The target is bacterial shikimate kinase.

Target sequence: MESSIADSGLHTDITAQISTGLNNRSLVFVGLMGAGKSCIGRMVAKTLDLPFVDADREIEEAAGCSVADIFRLYGEDAFRDGEERVIARLLEGDQVVLATGGGAFIREQTRKLILEKSVSVWLRADLEVLLQRTAGRPHRPLLNSGNPRRILADLIEARYPVYAGADVTFDCGDASKDDTRDGVLVALADAFDENGKLKS

Starting minibinder sequence: SEAAMLKAELDEMIREQDAEIGALEAKVAAQKAKVAAEGTKENRDKLDDVSDEADEWRDQRIEYYEKLYRKHMRAKKREQ

Predicted starting complex, target first:
Amino acid sequence: MESSIADSGLHTDITAQISTGLNNRSLVFVGLMGAGKSCIGRMVAKTLDLPFVDADREIEEAAGCSVADIFRLYGEDAFRDGEERVIARLLEGDQVVLATGGGAFIREQTRKLILEKSVSVWLRADLEVLLQRTAGRPHRPLLNSGNPRRILADLIEARYPVYAGADVTFDCGDASKDDTRDGVLVALADAFDENGKLKS
Amino acid sequence: SEAAMLKAELDEMIREQDAEIGALEAKVAAQKAKVAAEGTKENRDKLDDVSDEADEWRDQRIEYYEKLYRKHMRAKKREQ
């Protein structure tokens, strides 16, 4: 009843609660590819009336060259150092909703920065949900490089213990985009106590 | 050598992805132009859809480059 039918009234109440809890901090989405970080992040940003920013796009724009060139010329550590600096800049600026690449939160220094300077949401999805959501996509360079099920299963095993450190975890199911957005908003609102502090 | 073959694989992927990037970016740019000309909800929703595809592609591309780079560095170390 609350999310689909009474959109304007429910969103207004929840939006105010979330805005108070955020206290001018940015909202950061973390998780695997296929979890919907950009899609859900844009929808949440629209509801909260905040700009949406994709960290990977910002990294390429700041570098002035492709990620492939960064890896080839300077290596993985240089890419992750640049990623940390770009995210730090974004989180020091005006409040945004930020979607991060799957590897950003995995790096300890970047994870500490996100936890210190923002409110983070892990969009957690089970293997079958990720497989279903990525099926039929024409532009899947990683998943097309091998067996998608094995690739995703290995990433889940390696990364989910680390993503669990995010401030809020939302379990994605097979719900519509609108229902998923609304579920994330409810989870965010519920994450703050009556004083606007994250519950521990 | 294995290191040389993996480096050639990375270079070939860069060339192949230039074309894919161009096509996907052109779809995003075309949809942005439609929104600018007529900012209906339908056109804005379509822009979101193509932008989400581009963002997902970037995320997977970064992960794939990391995978290939690590393979190349392991092979290079074994040959030293």

All structures and binding effects described here are computed predictions; none has been measured.

## Mutant 1: E63K

In the E63K mutant, predicted recognition of the target is poorer than in the starting design, our template (the best design so far). Glu63, on binder helix 2, forms a salt bridge with target Arg159, hydrogen-bonds to the backbone of target Gly103 and rests against target Met33 and Leu142. Lysine keeps only the Leu142 contact and brings a positive charge close to Arg159. Trading attraction for repulsion is a likely cause, and the mutation is dropped.

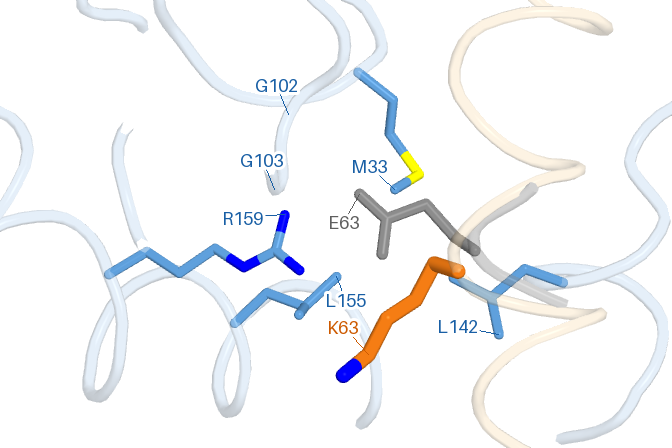
E63K near target Met33, Gly103, Leu142 and Arg159, with the old side chain in gray, the new one in orange and target residues in blue. Only one of the repeated predictions is pictured each time, with dashes for its possible hydrogen bonds; only those that persist from model to model count as bonds in the text.

## Mutant 2: I62K

Relative to the template, I62K makes the predicted interaction neither stronger nor weaker. Like Ile62, the new lysine on binder helix 2 lies against target Asp56, Val67 and Phe79. It adds a salt bridge to Asp56 but also approaches the positive target Arg80, so the two effects may cancel. The template keeps Ile62.

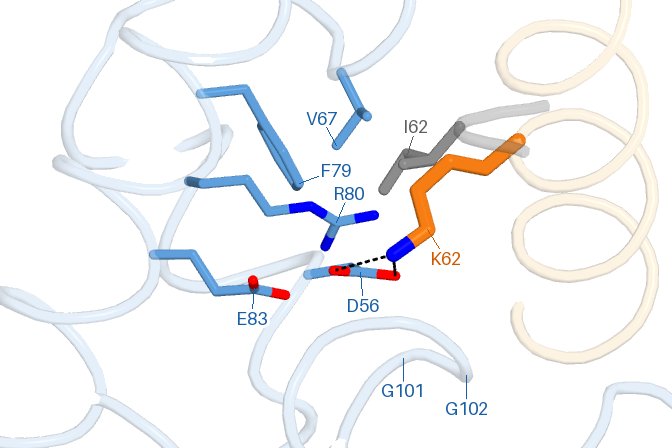
I62K among target Asp56, Val67, Phe79 and Arg80.

## Mutant 3: E63L

The E63L mutant is expected to keep the template's affinity. Leucine retains the contacts with target Met33 and Leu142 but loses the hydrogen bond and salt bridge, while binder Glu66 takes over the pairing with target Arg159. Together with E63K, this suggests that position 63 can spare its negative charge but tolerates a positive one poorly. Glu63 stays in the template.

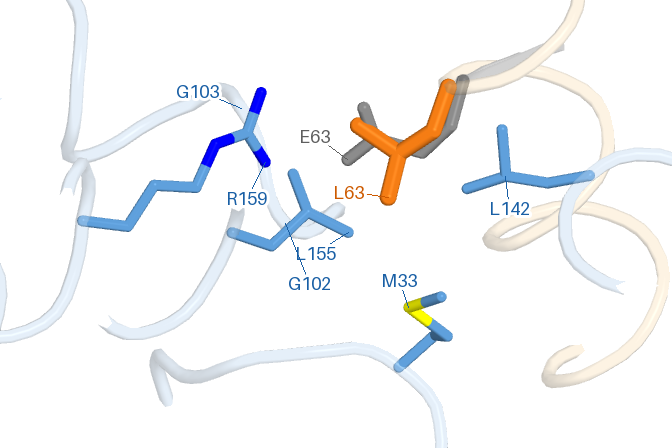
E63L beside target Met33, Leu142 and Arg159.

## Mutant 4: S51Y

In the model, S51Y seems to leave complex formation unaffected. Ser51 on binder helix 2 only grazes target Arg42, whereas tyrosine is long enough to lie against it. Aromatic rings often pair well with arginine, but the added contact brings no evident benefit here and the mutation is set aside.

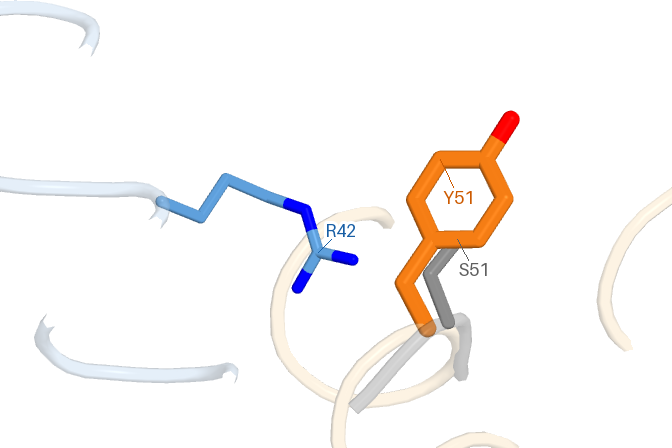
S51Y next to target Arg42.

## Mutant 5: D52M

In the D52M mutant, predicted recognition of the target is intact. Asp52 on binder helix 2 touches target Cys39 and forms a salt bridge with target Arg42; methionine keeps only the Cys39 contact. The bridge appears dispensable, perhaps because binder Asp55 also pairs with Arg42. The template is unchanged.

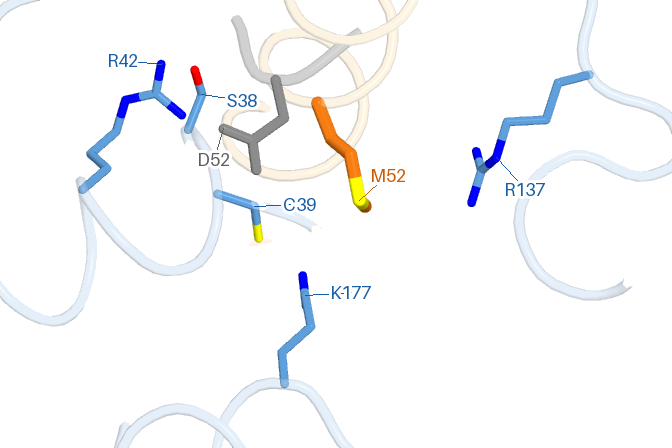
D52M near target Ser38, Cys39 and Arg42.

## Mutant 6: I14G

Relative to the template, I14G makes the predicted interaction stronger. Ile14, on binder helix 1, leans on target Ala68 and Arg72, while glycine makes no lasting contact with the target. Lost contacts do not explain a gain, and glycine usually destabilizes helices. Removing bulk might let the binder settle better, but that is conjecture. I14G joins the template.

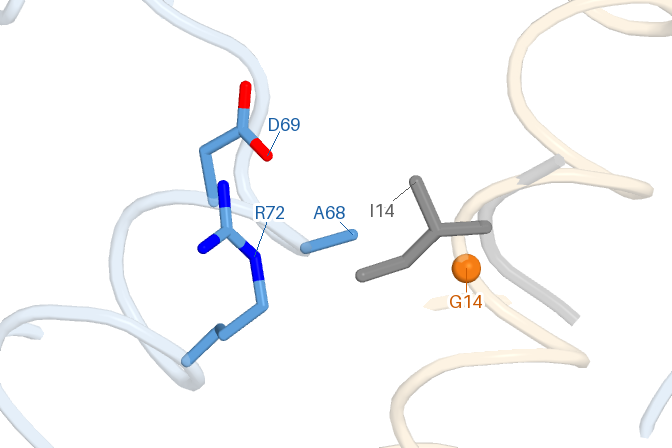
I14G opposite target Ala68, Asp69 and Arg72.

## Mutant 7: D52N

The D52N mutant is predicted to gain a great deal of affinity over the I14G template. Asparagine still touches target Cys39 and replaces the salt bridge to target Arg42 with a hydrogen bond. Elsewhere, binder Asp55 pairs with target Arg57, binder Gln60 meets target Thr134, and binder Tyr64 reaches target Met33. Binder Leu24, Glu56 and Gln60 lose contacts with target His139, Met33 and Arg140, respectively.

Methionine also removes the charge, with no gain on the earlier template, so the benefit may come from a small neutral group that still hydrogen-bonds, or from the wider rearrangement. D52N is carried forward.

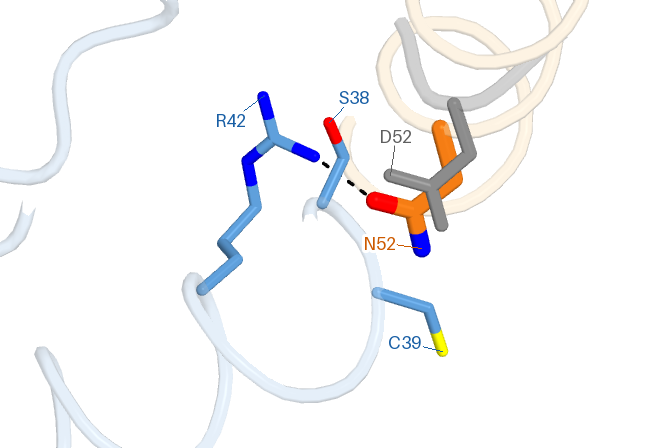
D52N with target Ser38, Cys39 and Arg42.

## Mutant 8: D59T

Relative to the I14G/D52N template, D59T seems to leave modelled complex formation unaffected. Asp59 on binder helix 2 touches target Met33, forms a salt bridge with target Lys37 and hydrogen-bonds to the backbone of target Gly102, but it sits near the negative target Asp56. Threonine keeps the Met33 contact and exchanges both polar links for a hydrogen bond to Asp56. Relief of repulsion plausibly offsets the losses. The template keeps Asp59.

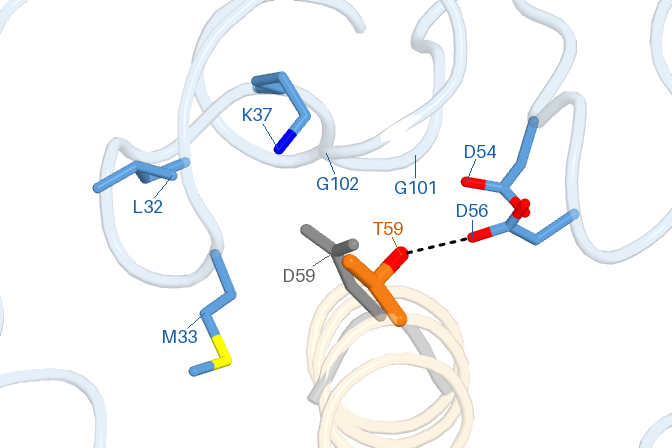
D59T among target Met33, Lys37, Asp56 and Gly102.

## Mutant 9: Y64A

In the Y64A mutant, computed recognition of the target is preserved. Tyr64 on binder helix 2 rests on target Met33 and Ile151, whereas alanine meets target Pro141 and Leu142. Binder Glu20 and Gln60 pick up target His139 and Arg140, respectively, and binder Asp55 loses its bridge to target Arg57. The repacking may compensate for the missing ring. The mutation is not adopted.

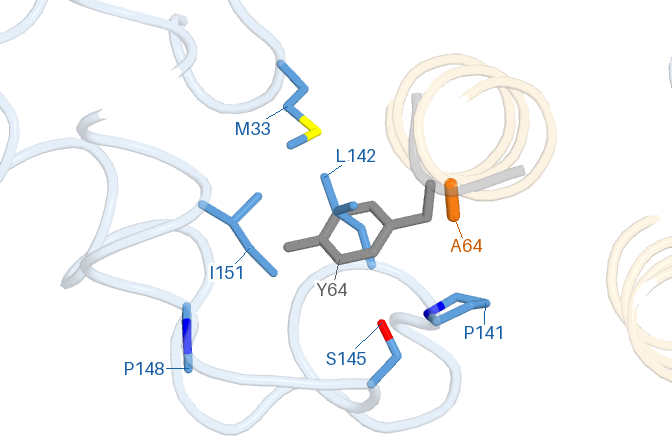
Y64A near target Met33, Pro141, Leu142 and Ile151.

## Mutant 10: E66D

The E66D mutant is predicted to match the template's affinity. The shorter acid on binder helix 2 keeps the contact with target Phe71 and the salt bridge to target Arg80, which probably explains the tolerance. It no longer presses against target Glu76, although their negative charges remain close. The template retains Glu66.

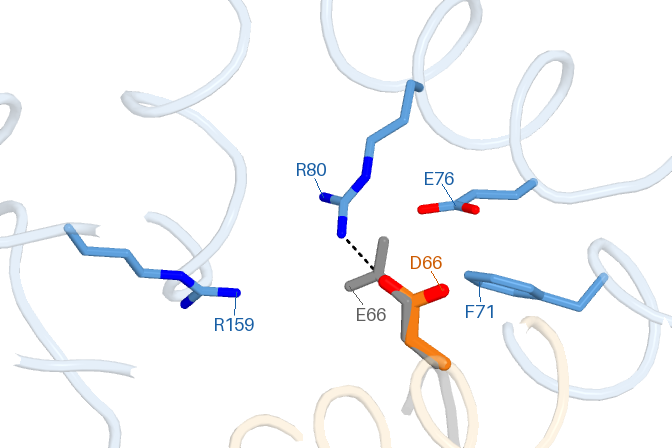
E66D beside target Phe71, Glu76 and Arg80.

## Mutant 11: D59P

The D59P mutant is expected to lose much of the template's affinity. Proline gives up the contacts with target Met33, Lys37 and Gly102 and only brushes target Asp56. Binder Glu56 also loses its hydrogen bond to the backbone of target Gly34, and nearby salt bridges shift. Since threonine is tolerated here, the likely problem is the binder's backbone: proline lacks the amide hydrogen that a helix needs and may distort helix 2. The mutation is discarded.

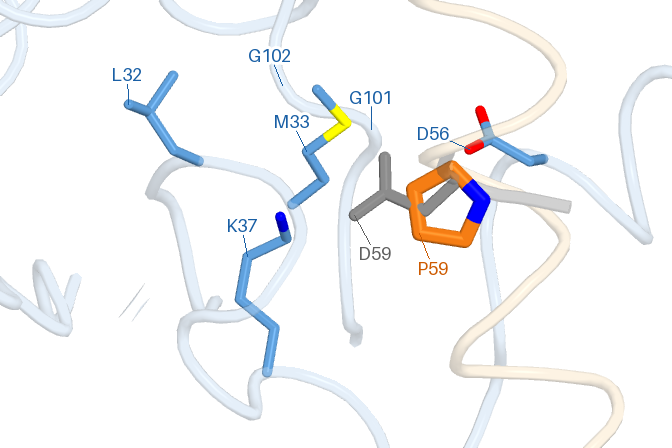
D59P among target Met33, Lys37, Asp56 and Gly102.

## Mutant 12: E9R

Relative to the template, E9R seems to have no effect on predicted complex formation. Glu9 on binder helix 1 scarcely reaches target Asn144, and arginine finds no stable partner on the target. So peripheral a position can apparently absorb a charge reversal. The template keeps Glu9.

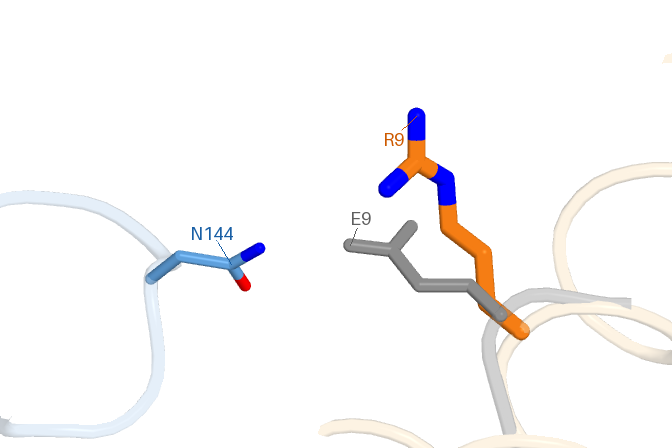
E9R with target Asn144.

## Mutant 13: D59H

In the D59H mutant, modelled recognition of the target is intact. Histidine loses the aspartate's links to target Met33, Lys37 and Gly102, but it hydrogen-bonds to target Asp54 and fits against target Asp56 and Gly101. Three quite different polar residues thus serve about equally at binder position 59, which supports the backbone explanation for proline. The template is unchanged.

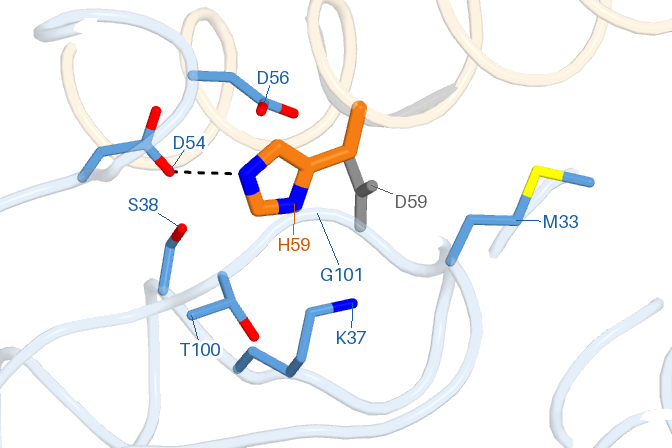
D59H near target Lys37, Asp54, Asp56 and Gly101.

## Mutant 14: R61N

Relative to the template, R61N strengthens the predicted interaction. Arg61 on binder helix 2 forms a salt bridge with target Glu60; asparagine instead hydrogen-bonds to target Arg137. Binder Glu20 also gains a salt bridge to Arg137, and binder Asp55 a hydrogen bond to target Ser38. Replacing a long positive side chain with a short neutral one may let Arg137 approach both binder helices. R61N joins the template.

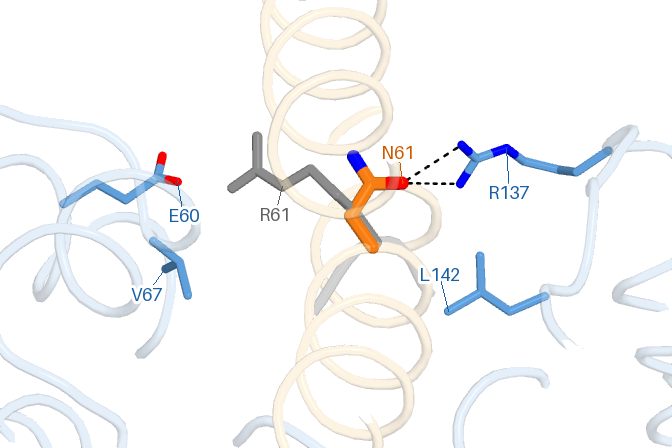
R61N with target Glu60 and Arg137.

## Mutant 15: D55N

The D55N mutant is expected to keep the affinity of the I14G/D52N/R61N template. Like Asp55 on binder helix 2, asparagine hydrogen-bonds to target Ser38 and touches target Asp54. Neutralizing the side chain removes both a salt bridge with target Arg42 and a repulsion from Asp54, probably an even trade. Binder Asn52 also gains a hydrogen bond to target Ser38. Asp55 stays in the template.

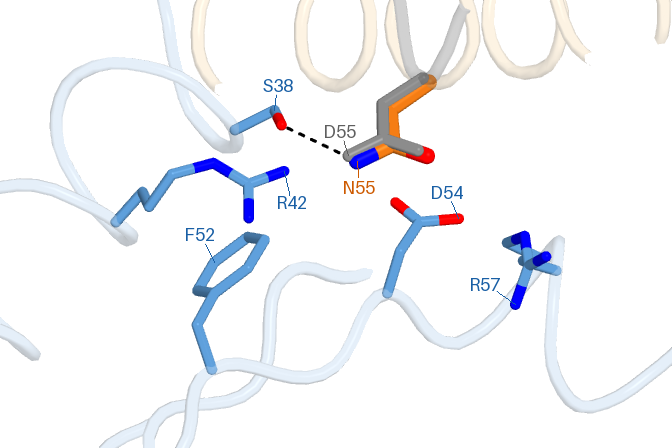
D55N beside target Ser38, Arg42 and Asp54.

## Mutant 16: W57V

Relative to the template, W57V seems to leave computed complex formation unaffected. Trp57 on binder helix 2 lies against target Arg137, which valine hardly reaches. The large ring therefore appears to add little, possibly because binder Asn61 and Glu20 already hold that arginine. The template keeps Trp57.

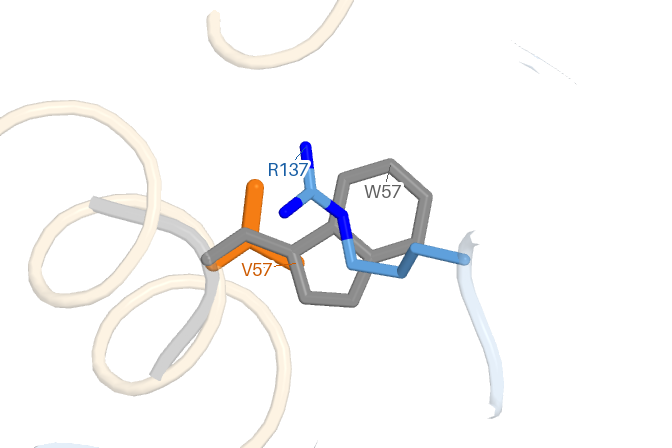
W57V next to target Arg137.

## The final design and the target's preferences

The best design is I14G/D52N/R61N, which is predicted to bind far better than the start and has a confidently modelled interface.

Final sequence: SEAAMLKAELDEMGREQDAEIGALEAKVAAQKAKVAAEGTKENRDKLDDVSNEADEWRDQNIEYYEKLYRKHMRAKKREQ

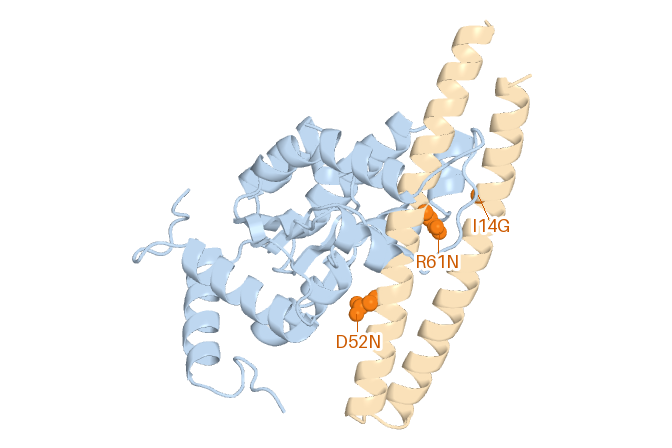
The final complex, with the target in pale blue, the binder in pale orange and the I14G/D52N/R61N positions as orange spheres.

The predictions favor an interface carried mainly by binder helix 2. Its acidic Asp48, Asp49, Asp55, Asp59, Glu63 and Glu66 pair with target Lys46, Lys177, Arg42, Lys37, Arg159 and Arg80, respectively. Nonpolar contact comes from binder Ile62 against target Val67 and Phe79, binder Tyr64 against target Met33 and Ile151, and the untested binder Tyr65 and Tyr69 against target Phe71.

Within that frame, the predictions favor small, neutral, hydrogen-bonding asparagines at binder positions 52 and 61, facing target Arg42 and Arg137, and glycine over isoleucine at position 14. Taken singly, polar alternatives at binder positions 55 and 59, lysine at 62, leucine at 63, a shorter acid at 66 and smaller residues at 57 and 64 are all tolerated. The changes to avoid, by these predictions, are a positive charge at binder position 63, beside target Arg159, and proline at position 59, in the middle of the binding helix.